Designing a minibinder against ribosomal protein uL30

The target was uL30, a protein of the large ribosomal subunit. The site consisted of two helical stretches, a strand and the adjoining loops, and the binder was a helical miniprotein of 90 residues. All structures and effects described here were computed rather than measured, and real binding may differ from these predictions.

Target sequence: MTEDAVARPIRATWRKSAIGYSEDMKATVASLGFRKLNQTRDLPDTPAVRGMLKKVDFLVAVDGEPWQPPTRSRYKIPRTRSKKKHTRGR

Starting binder: SNEDLPPEGAFGRAMTRMMNALATIMKQESTEGYEEDFKDLVEDYDKRKLRESLVIIDAYIDQAKQEGKPKQRKLFKKFRKIVKERIAQQ

Folding the sequences together gives this model.
């Protein structure tokens, strides 16, 4: 168990403003300790912190992983409600 | 004011210290004594640090459940109560 002390931190950068996102996402970015856009931080590599990063993956990029900023708004509500799975015919 | 002197990440350091403290407790066999250590850790937290600590604590409550660690989960719920009481006093 001697190698547990060399776990690498997660290096993450706050790339995109949380304006227009849920209060939960805003709180999650703040709880990760980010203060301003483009700030990079080293975070503990634990499942709990990984879960927090996943919640805000559209806002925060993790070094060594591809980050794909949204090519369109994630909050765009689909205008069509034409299809629920296989419920056509009414 | 603190806004005129950009801190070197004192807020971020506090959040990382919180994350590391909870991660350390997750590794322990006993949960004795950590409630007092936690009170000391957050003794000087302002309202912002206290509010964001709740997000971190909730993430670790969930992780303790996922890992089958009921002693840690119970302790983290006590931490959450301590923080909520501190917020209510401000």
């Amino acid at each position: 168990m001697t190698e547990d002390a060399v776990a690498r931190p997660i290096r993450a950068t706050w790339r995109k403003s949380a304006i227009g996102y849920s209060e939960d996402m805003k709180a999650t970015v703040a709880s990760l300790g980010f203060r301003k856009l483009n700030q990079t931080r080293d975070l503990p590599d634990t499942p709990a912190v990984r879960g927090m990063l996943k919640k805000v993956d559209f806002l925060v990029a993790v070094d060594g992983e591809p980050w794909q900023p949204p090519t369109r708004s994630r909050y765009k509500i689909p205008r069509t409600r034409s299809k629920k799975k296989h419920t056509r015919g009414r | 004011s603190n806004e005129d002197l950009p801190p070197e990440g004192a807020f971020g350091r506090a959040m990382t210290r919180m994350m590391n403290a909870l991660a350390t407790i997750m590794k322990q066999e006993s949960t004795e004594g950590y409630e007092e250590d936690f009170k000391d850790l957050v003794e000087d937290y302002d309202k912002r640090k206290l509010r964001e600590s709740l997000v971190i604590i909730d993430a670790y409550i969930d992780q303790a459940k996922q890992e089958g660690k009921p002693k840690q989960r119970k302790l983290f719920k006590k931490f959450r109560k301590i923080v909520k009481e501190r917020i209510a006093q401000q």

In the starting design, binder helix 1 laid F11 and M15 against the target stretch from A30 to G33. Binder G12 and T16 hydrogen-bonded to target R41, and binder T16, M19 and N20 gathered around target P44. On binder helix 3, E52, V55 and I56 surrounded target S31, while binder A59, Y60 and Q63 covered target T46, P47, A48 and M52. Each mutant was made from the running best, initially this design, and compared with it.

Y60H, in binder helix 3, was predicted to diminish binding greatly. The tyrosine had hydrogen-bonded to target T46 and rested against target A48, whereas the mutant could not be placed reliably on the target. Histidine can also form hydrogen bonds, but it is shorter and more polar, so it may have been unable to serve both partners. Y60 was kept.

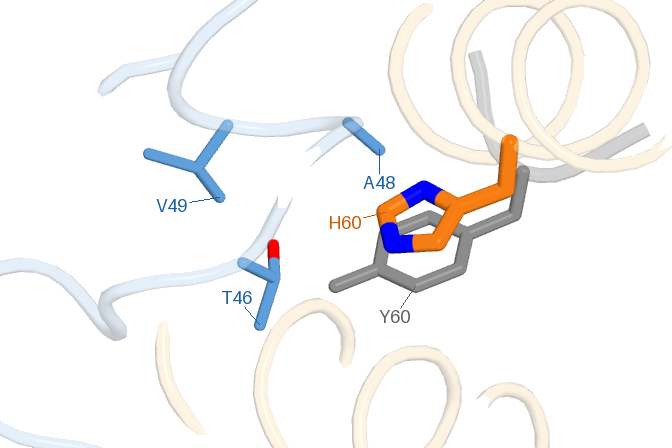
Binder Y60H is shown with target T46, A48 and V49, with the old side chain in gray, the new one in orange and target residues in blue. Dashes in these pictures mark polar contacts in a single prediction; the description keeps to bonds found in a majority of the models.

Farther along helix 3, E67F was predicted to diminish binding. The glutamate had only grazed target P47, and the phenylalanine settled against it. Binder A59 and Q63 also gained contacts with target A48, but binder E52 lost its hydrogen bond to the backbone of target S31. These mixed changes did not clearly explain the result, and the substitution was dropped.

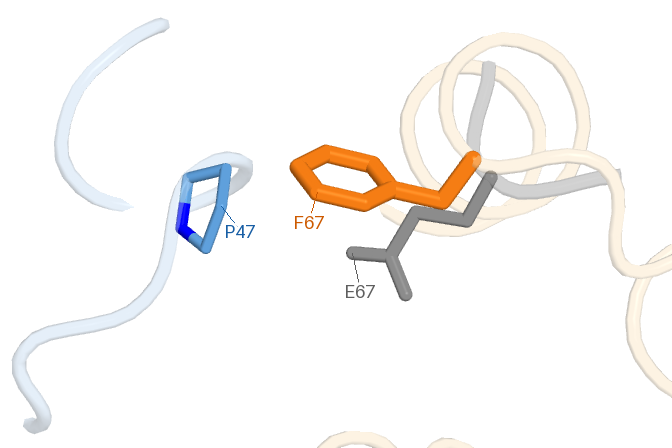
Binder E67F is shown beside target P47.

A mutant combining A23I in helix 1 with Q63G in helix 3 was predicted to diminish binding sharply. Binder A23 had lain at the edge of target T46, and binder Q63 against target P47 and A48. No dependable bound arrangement emerged. Isoleucine may have crowded the interface, and glycine removes a side chain and tends to loosen helices, but their effects could not be separated. Neither was kept.

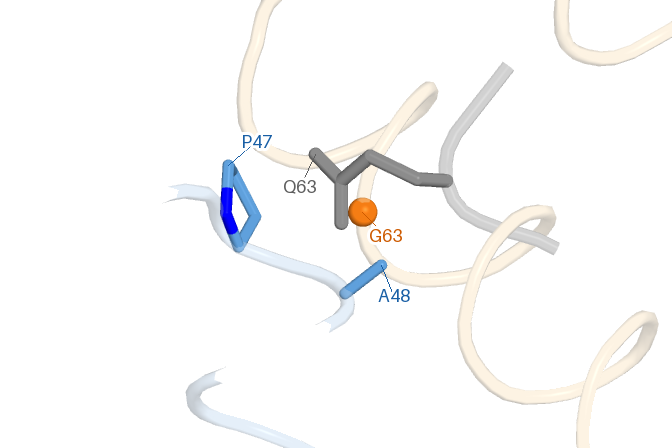
Binder Q63G is shown with target P47 and A48.

The helix 1 substitution M19L was predicted to diminish binding. Methionine had touched target P44 and V49; leucine held on to P44 but exchanged V49 for target L32. Binder E52 also lost its contacts with target S31, although some contacts formed elsewhere. A flexible, unbranched chain probably fitted this hydrophobic patch better than a branched one, and M19 stayed.

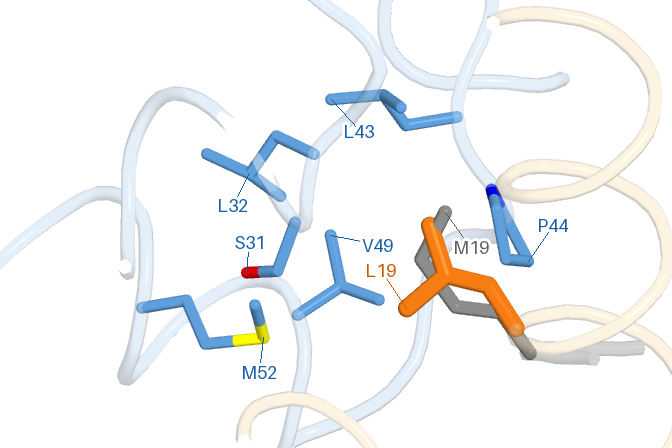
Binder M19L is shown among target L32, L43, P44, V49 and M52.

Together, P6N in the binder's opening loop and G12F in helix 1 were predicted to diminish binding greatly. Binder P6 had made no lasting contact, but the backbone of G12 had hydrogen-bonded to target R41. The mutant's position on the target was uncertain. A ring in place of glycine could have blocked that close approach, though the loss of proline might also have mattered. Both were discarded.

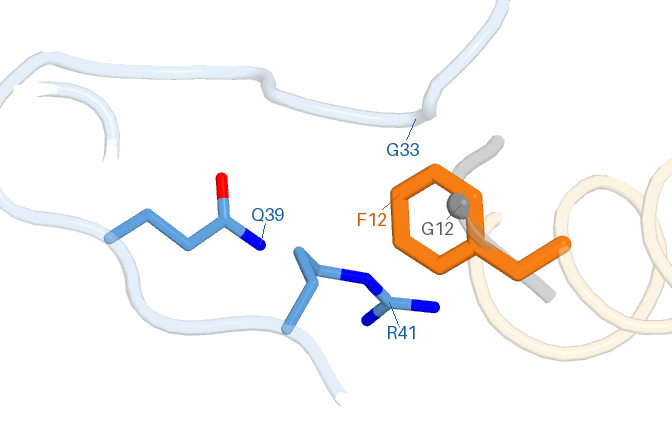
Binder G12F is shown with target G33, Q39 and R41.

Pairing I56Q with Q63Y in helix 3 was predicted to diminish binding severely. Binder I56 had leaned on target S31, and binder Q63 on target P47 and A48, but the mutant had no convincing fit. One substitution made a hydrophobic contact residue polar and the other added a bulky ring. Either could have been responsible, and neither was retained.

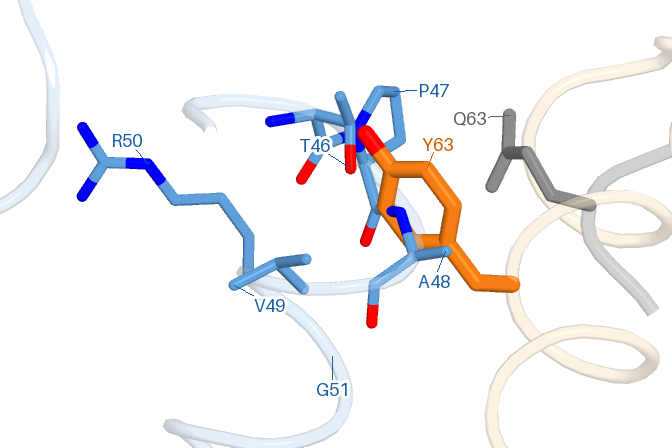
Binder Q63Y is overlaid on the earlier design's pose, near target T46, P47, A48 and V49.

T16Y and M19Q, made together in helix 1, were predicted to diminish binding greatly. Binder T16 had hydrogen-bonded to target R41 and touched target P44, while binder M19 had covered target P44 and V49. The mutant could not be positioned with confidence. Tyrosine may have been too large for the threonine's space, or glutamine too polar for the methionine's patch. The starting design remained the running best.

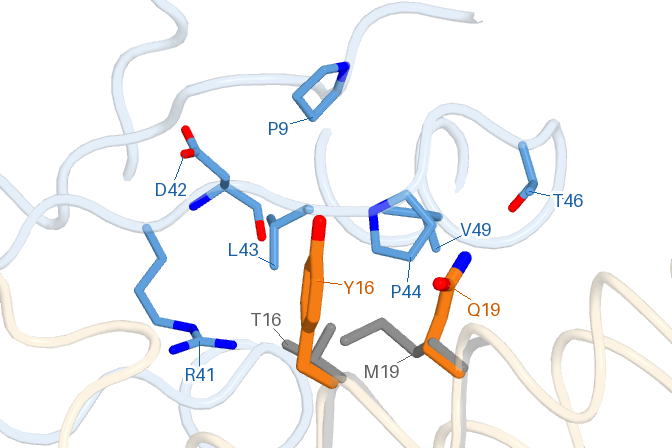
Binder T16Y and M19Q are overlaid on the earlier design's pose, near target R41, L43, P44 and V49.

On its own, G12Y was predicted to diminish binding sharply. Glycine had brought the backbone of helix 1 within hydrogen-bonding reach of target R41, and with tyrosine no reliable complex appeared. Along with the earlier mutant containing G12F, this suggested that the position had no room for an aromatic ring. G12 was kept.

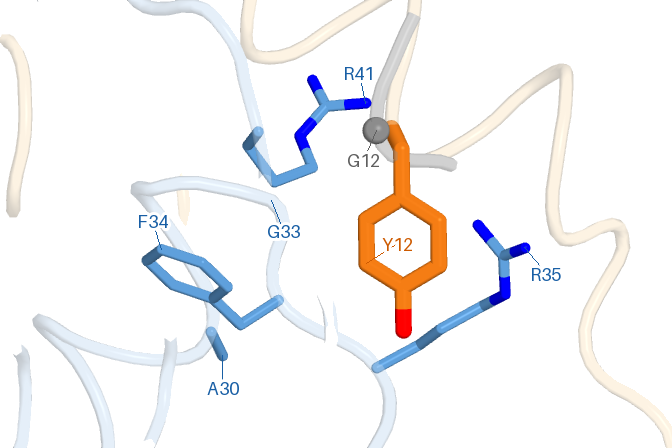
Binder G12Y is shown with target G33, F34, R35 and R41.

In helix 4, Q72H was predicted to boost binding. Neither glutamine nor histidine made a persistent contact with the target. Elsewhere, binder A59 met target A48, binder Y60 settled against target T46, and binder Q63 hydrogen-bonded to the backbone of target A48, while binder E52 lost its bond to the backbone of target S31. The effect was presumably indirect, perhaps through the seating of helix 3. This mutant became the running best.

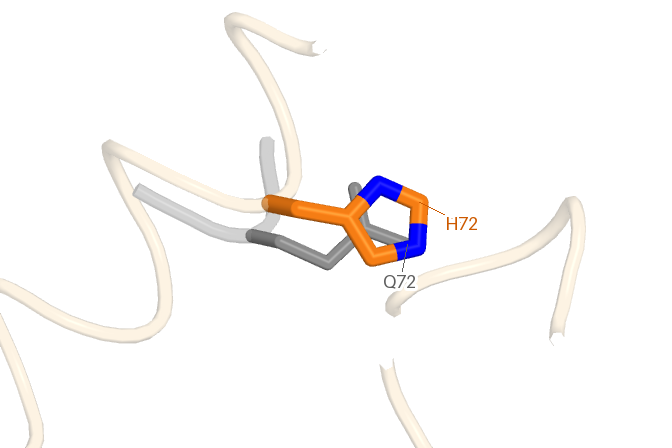
Binder Q72H is shown, with no target residue close enough to draw.

P6Q in the opening loop, combined with M15F in helix 1, was predicted to diminish binding greatly. Binder P6 had no regular partner, whereas M15 had lain across target S31 and G33. No trustworthy placement was found for the mutant. A rigid ring might have fitted poorly so near the target backbone, but M15F was not tested alone. The pair was dropped.

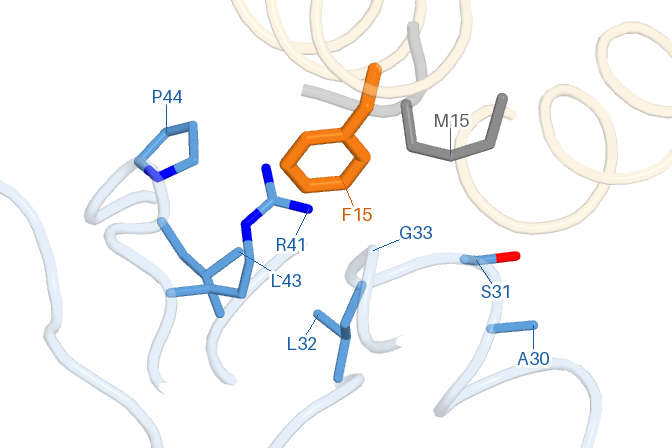
Binder M15F is shown with target S31, L32, G33, R41 and P44.

In helix 3, Q63V was predicted to diminish binding. Valine still touched target P47 and A48, but its side chain could not replace the glutamine's hydrogen bond to the A48 backbone. Binder Y60 also lost its packing against target T46. Those losses plausibly accounted for the result in this background, and the mutant was set aside.

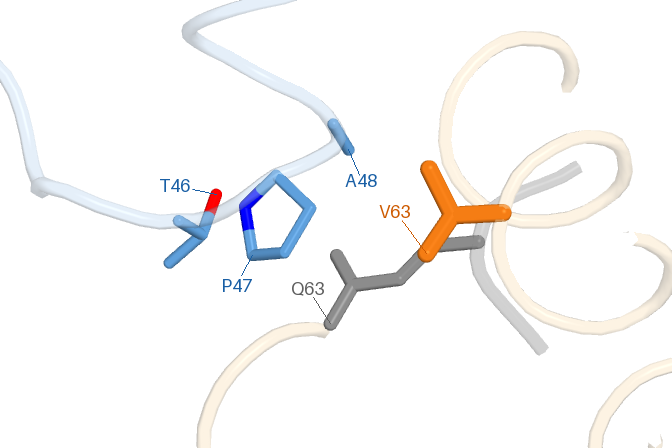
Binder Q63V is shown with target T46, P47 and A48.

V55R, also in helix 3, was predicted to diminish binding. Valine had sat against target A27 and S31. Arginine kept both, reached target T28 and formed a salt bridge with target D24. Binder E52 gained hydrogen bonds to target S31, while binder M15 lost touch with that residue. The added contacts did not explain the outcome, although confining a long, charged side chain may have cost more than it returned. V55 stayed.

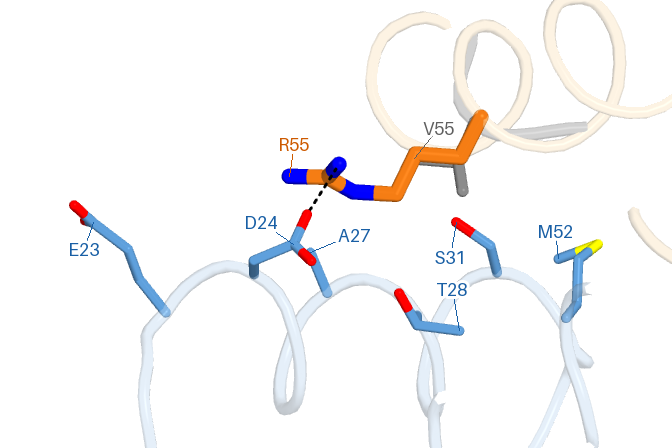
Binder V55R is shown with target D24, A27, T28 and S31.

Earlier in the same helix, K49Q was predicted to boost binding. Neither side chain engaged the target steadily, and no other contact changed, so the contacts offered no explanation. Removing a positive charge might have helped against a target rich in arginine and lysine. K49Q joined Q72H in the running best.

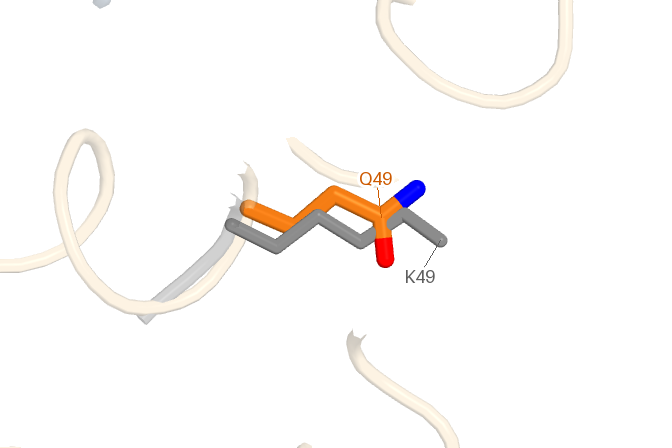
Binder K49Q is shown, with no target residue within drawing distance.

A mutant carrying E52Y and Q63V, both in helix 3, was predicted to boost binding. Glutamate had touched target A30 and S31, and tyrosine extended that coverage to target A27. Valine again stayed against target P47 and A48 without the glutamine's hydrogen bond. A flat ring suits a helix face of small residues, and Q63V alone had been unfavorable, so E52Y was the likelier source of the gain. It was never tested alone, however, and the background now included K49Q. Both substitutions were carried forward.

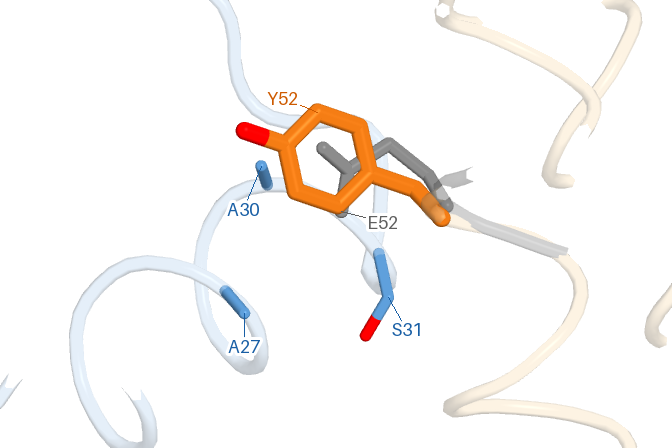
Binder E52Y is shown with target A27, A30 and S31.

F11I in helix 1, together with Y52R in helix 3, was predicted to leave binding about the same. Isoleucine kept the phenylalanine's contact with target R35 but gave up target A30 and G33. Arginine lost the tyrosine's reach to target A27, stayed against target A30 and S31, and added a backbone hydrogen bond with S31. Binder I56 also met target M52, and binder R48 no longer sat near the like-charged target R35. Gains and losses may have cancelled, and the running best was unchanged.

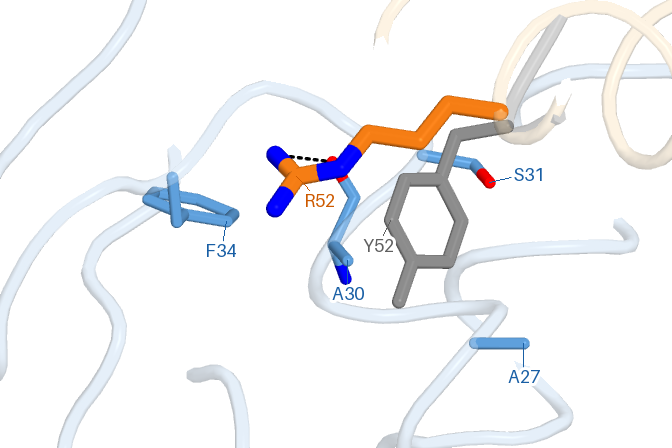
Binder Y52R is shown with target A27, A30, S31 and F34.

The loop substitution E29D made no appreciable difference to predicted binding. Neither residue had a stable contact with the target, and the change preserved the negative charge while shortening the side chain, which probably explained the neutral result. It was not adopted.

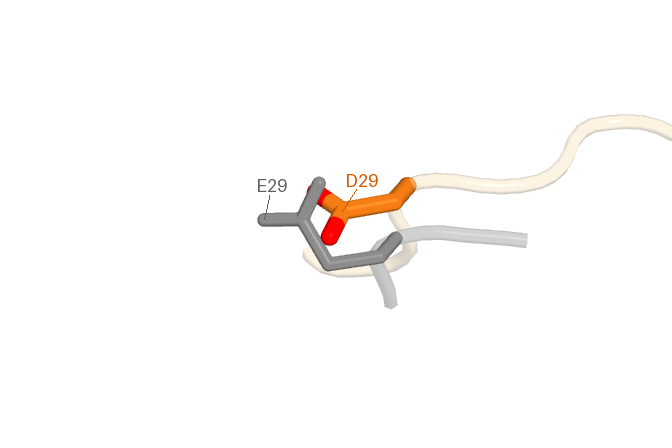
Binder E29D is shown, with no target residue near enough to include.

In the opening loop, E8L was predicted to diminish binding. In the running best, the glutamate formed a salt bridge with target R41. Leucine still touched that arginine but could not pair with its charge, and a new backbone hydrogen bond between binder E3 and target R11 apparently did not compensate. E8 was kept.

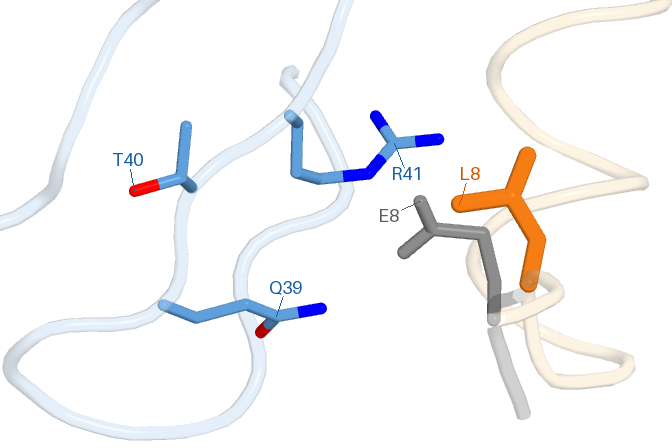
Binder E8L is shown with target Q39, T40 and R41.

The best design overall carried K49Q, E52Y, Q63V and Q72H. Together these substitutions were predicted to boost binding greatly over the starting design, and the interface was modelled with confidence.

Final binder: SNEDLPPEGAFGRAMTRMMNALATIMKQESTEGYEEDFKDLVEDYDKRQLRYSLVIIDAYIDVAKQEGKPKHRKLFKKFRKIVKERIAQQ

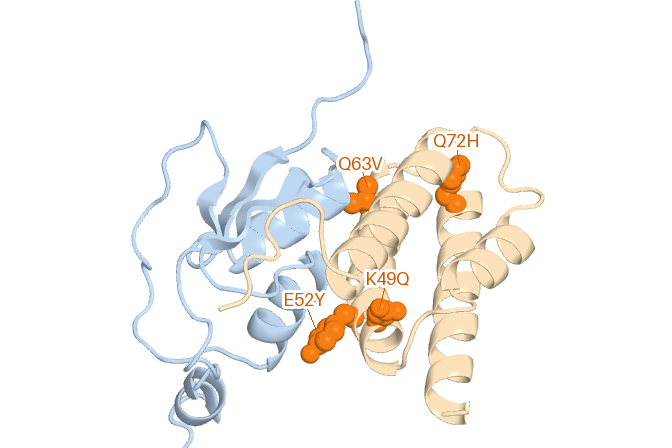
The whole final complex is shown with the target in pale blue, the binder in pale orange and the side chains that differ from the start as orange spheres.

Around target R41, the predictions favored an acidic side chain at binder position 8, glycine at 12 and a hydrogen-bonding threonine at 16. Methionine at binder position 19 suited the hydrophobic patch of target L32, L43, P44 and V49, while binder F11 and M15 covered the surface around target G33. On helix 3, the favored design set Y52, V55 and I56 against the small residues around target S31, and binder A59, Y60 and V63 around target A48, with Y60 hydrogen-bonding to target T46. Binder positions 11, 15, 16, 52 and 56 were changed only in pairs, so their preferences were less certain. Isoleucine at 11 with arginine at 52 served about equally well, and valine at 63 was favored only alongside Y52.

The predictions disfavored an aromatic ring at binder position 12, histidine at 60, leucine at 8 or 19, arginine at 55 and phenylalanine at 67, even where contacts were added. They favored keeping the close fit of helix 1 and the polar links to target R41 and T46, covering the target's small helical residues with uncharged side chains, and placing glutamine at binder position 49 and histidine at 72, outside the direct interface.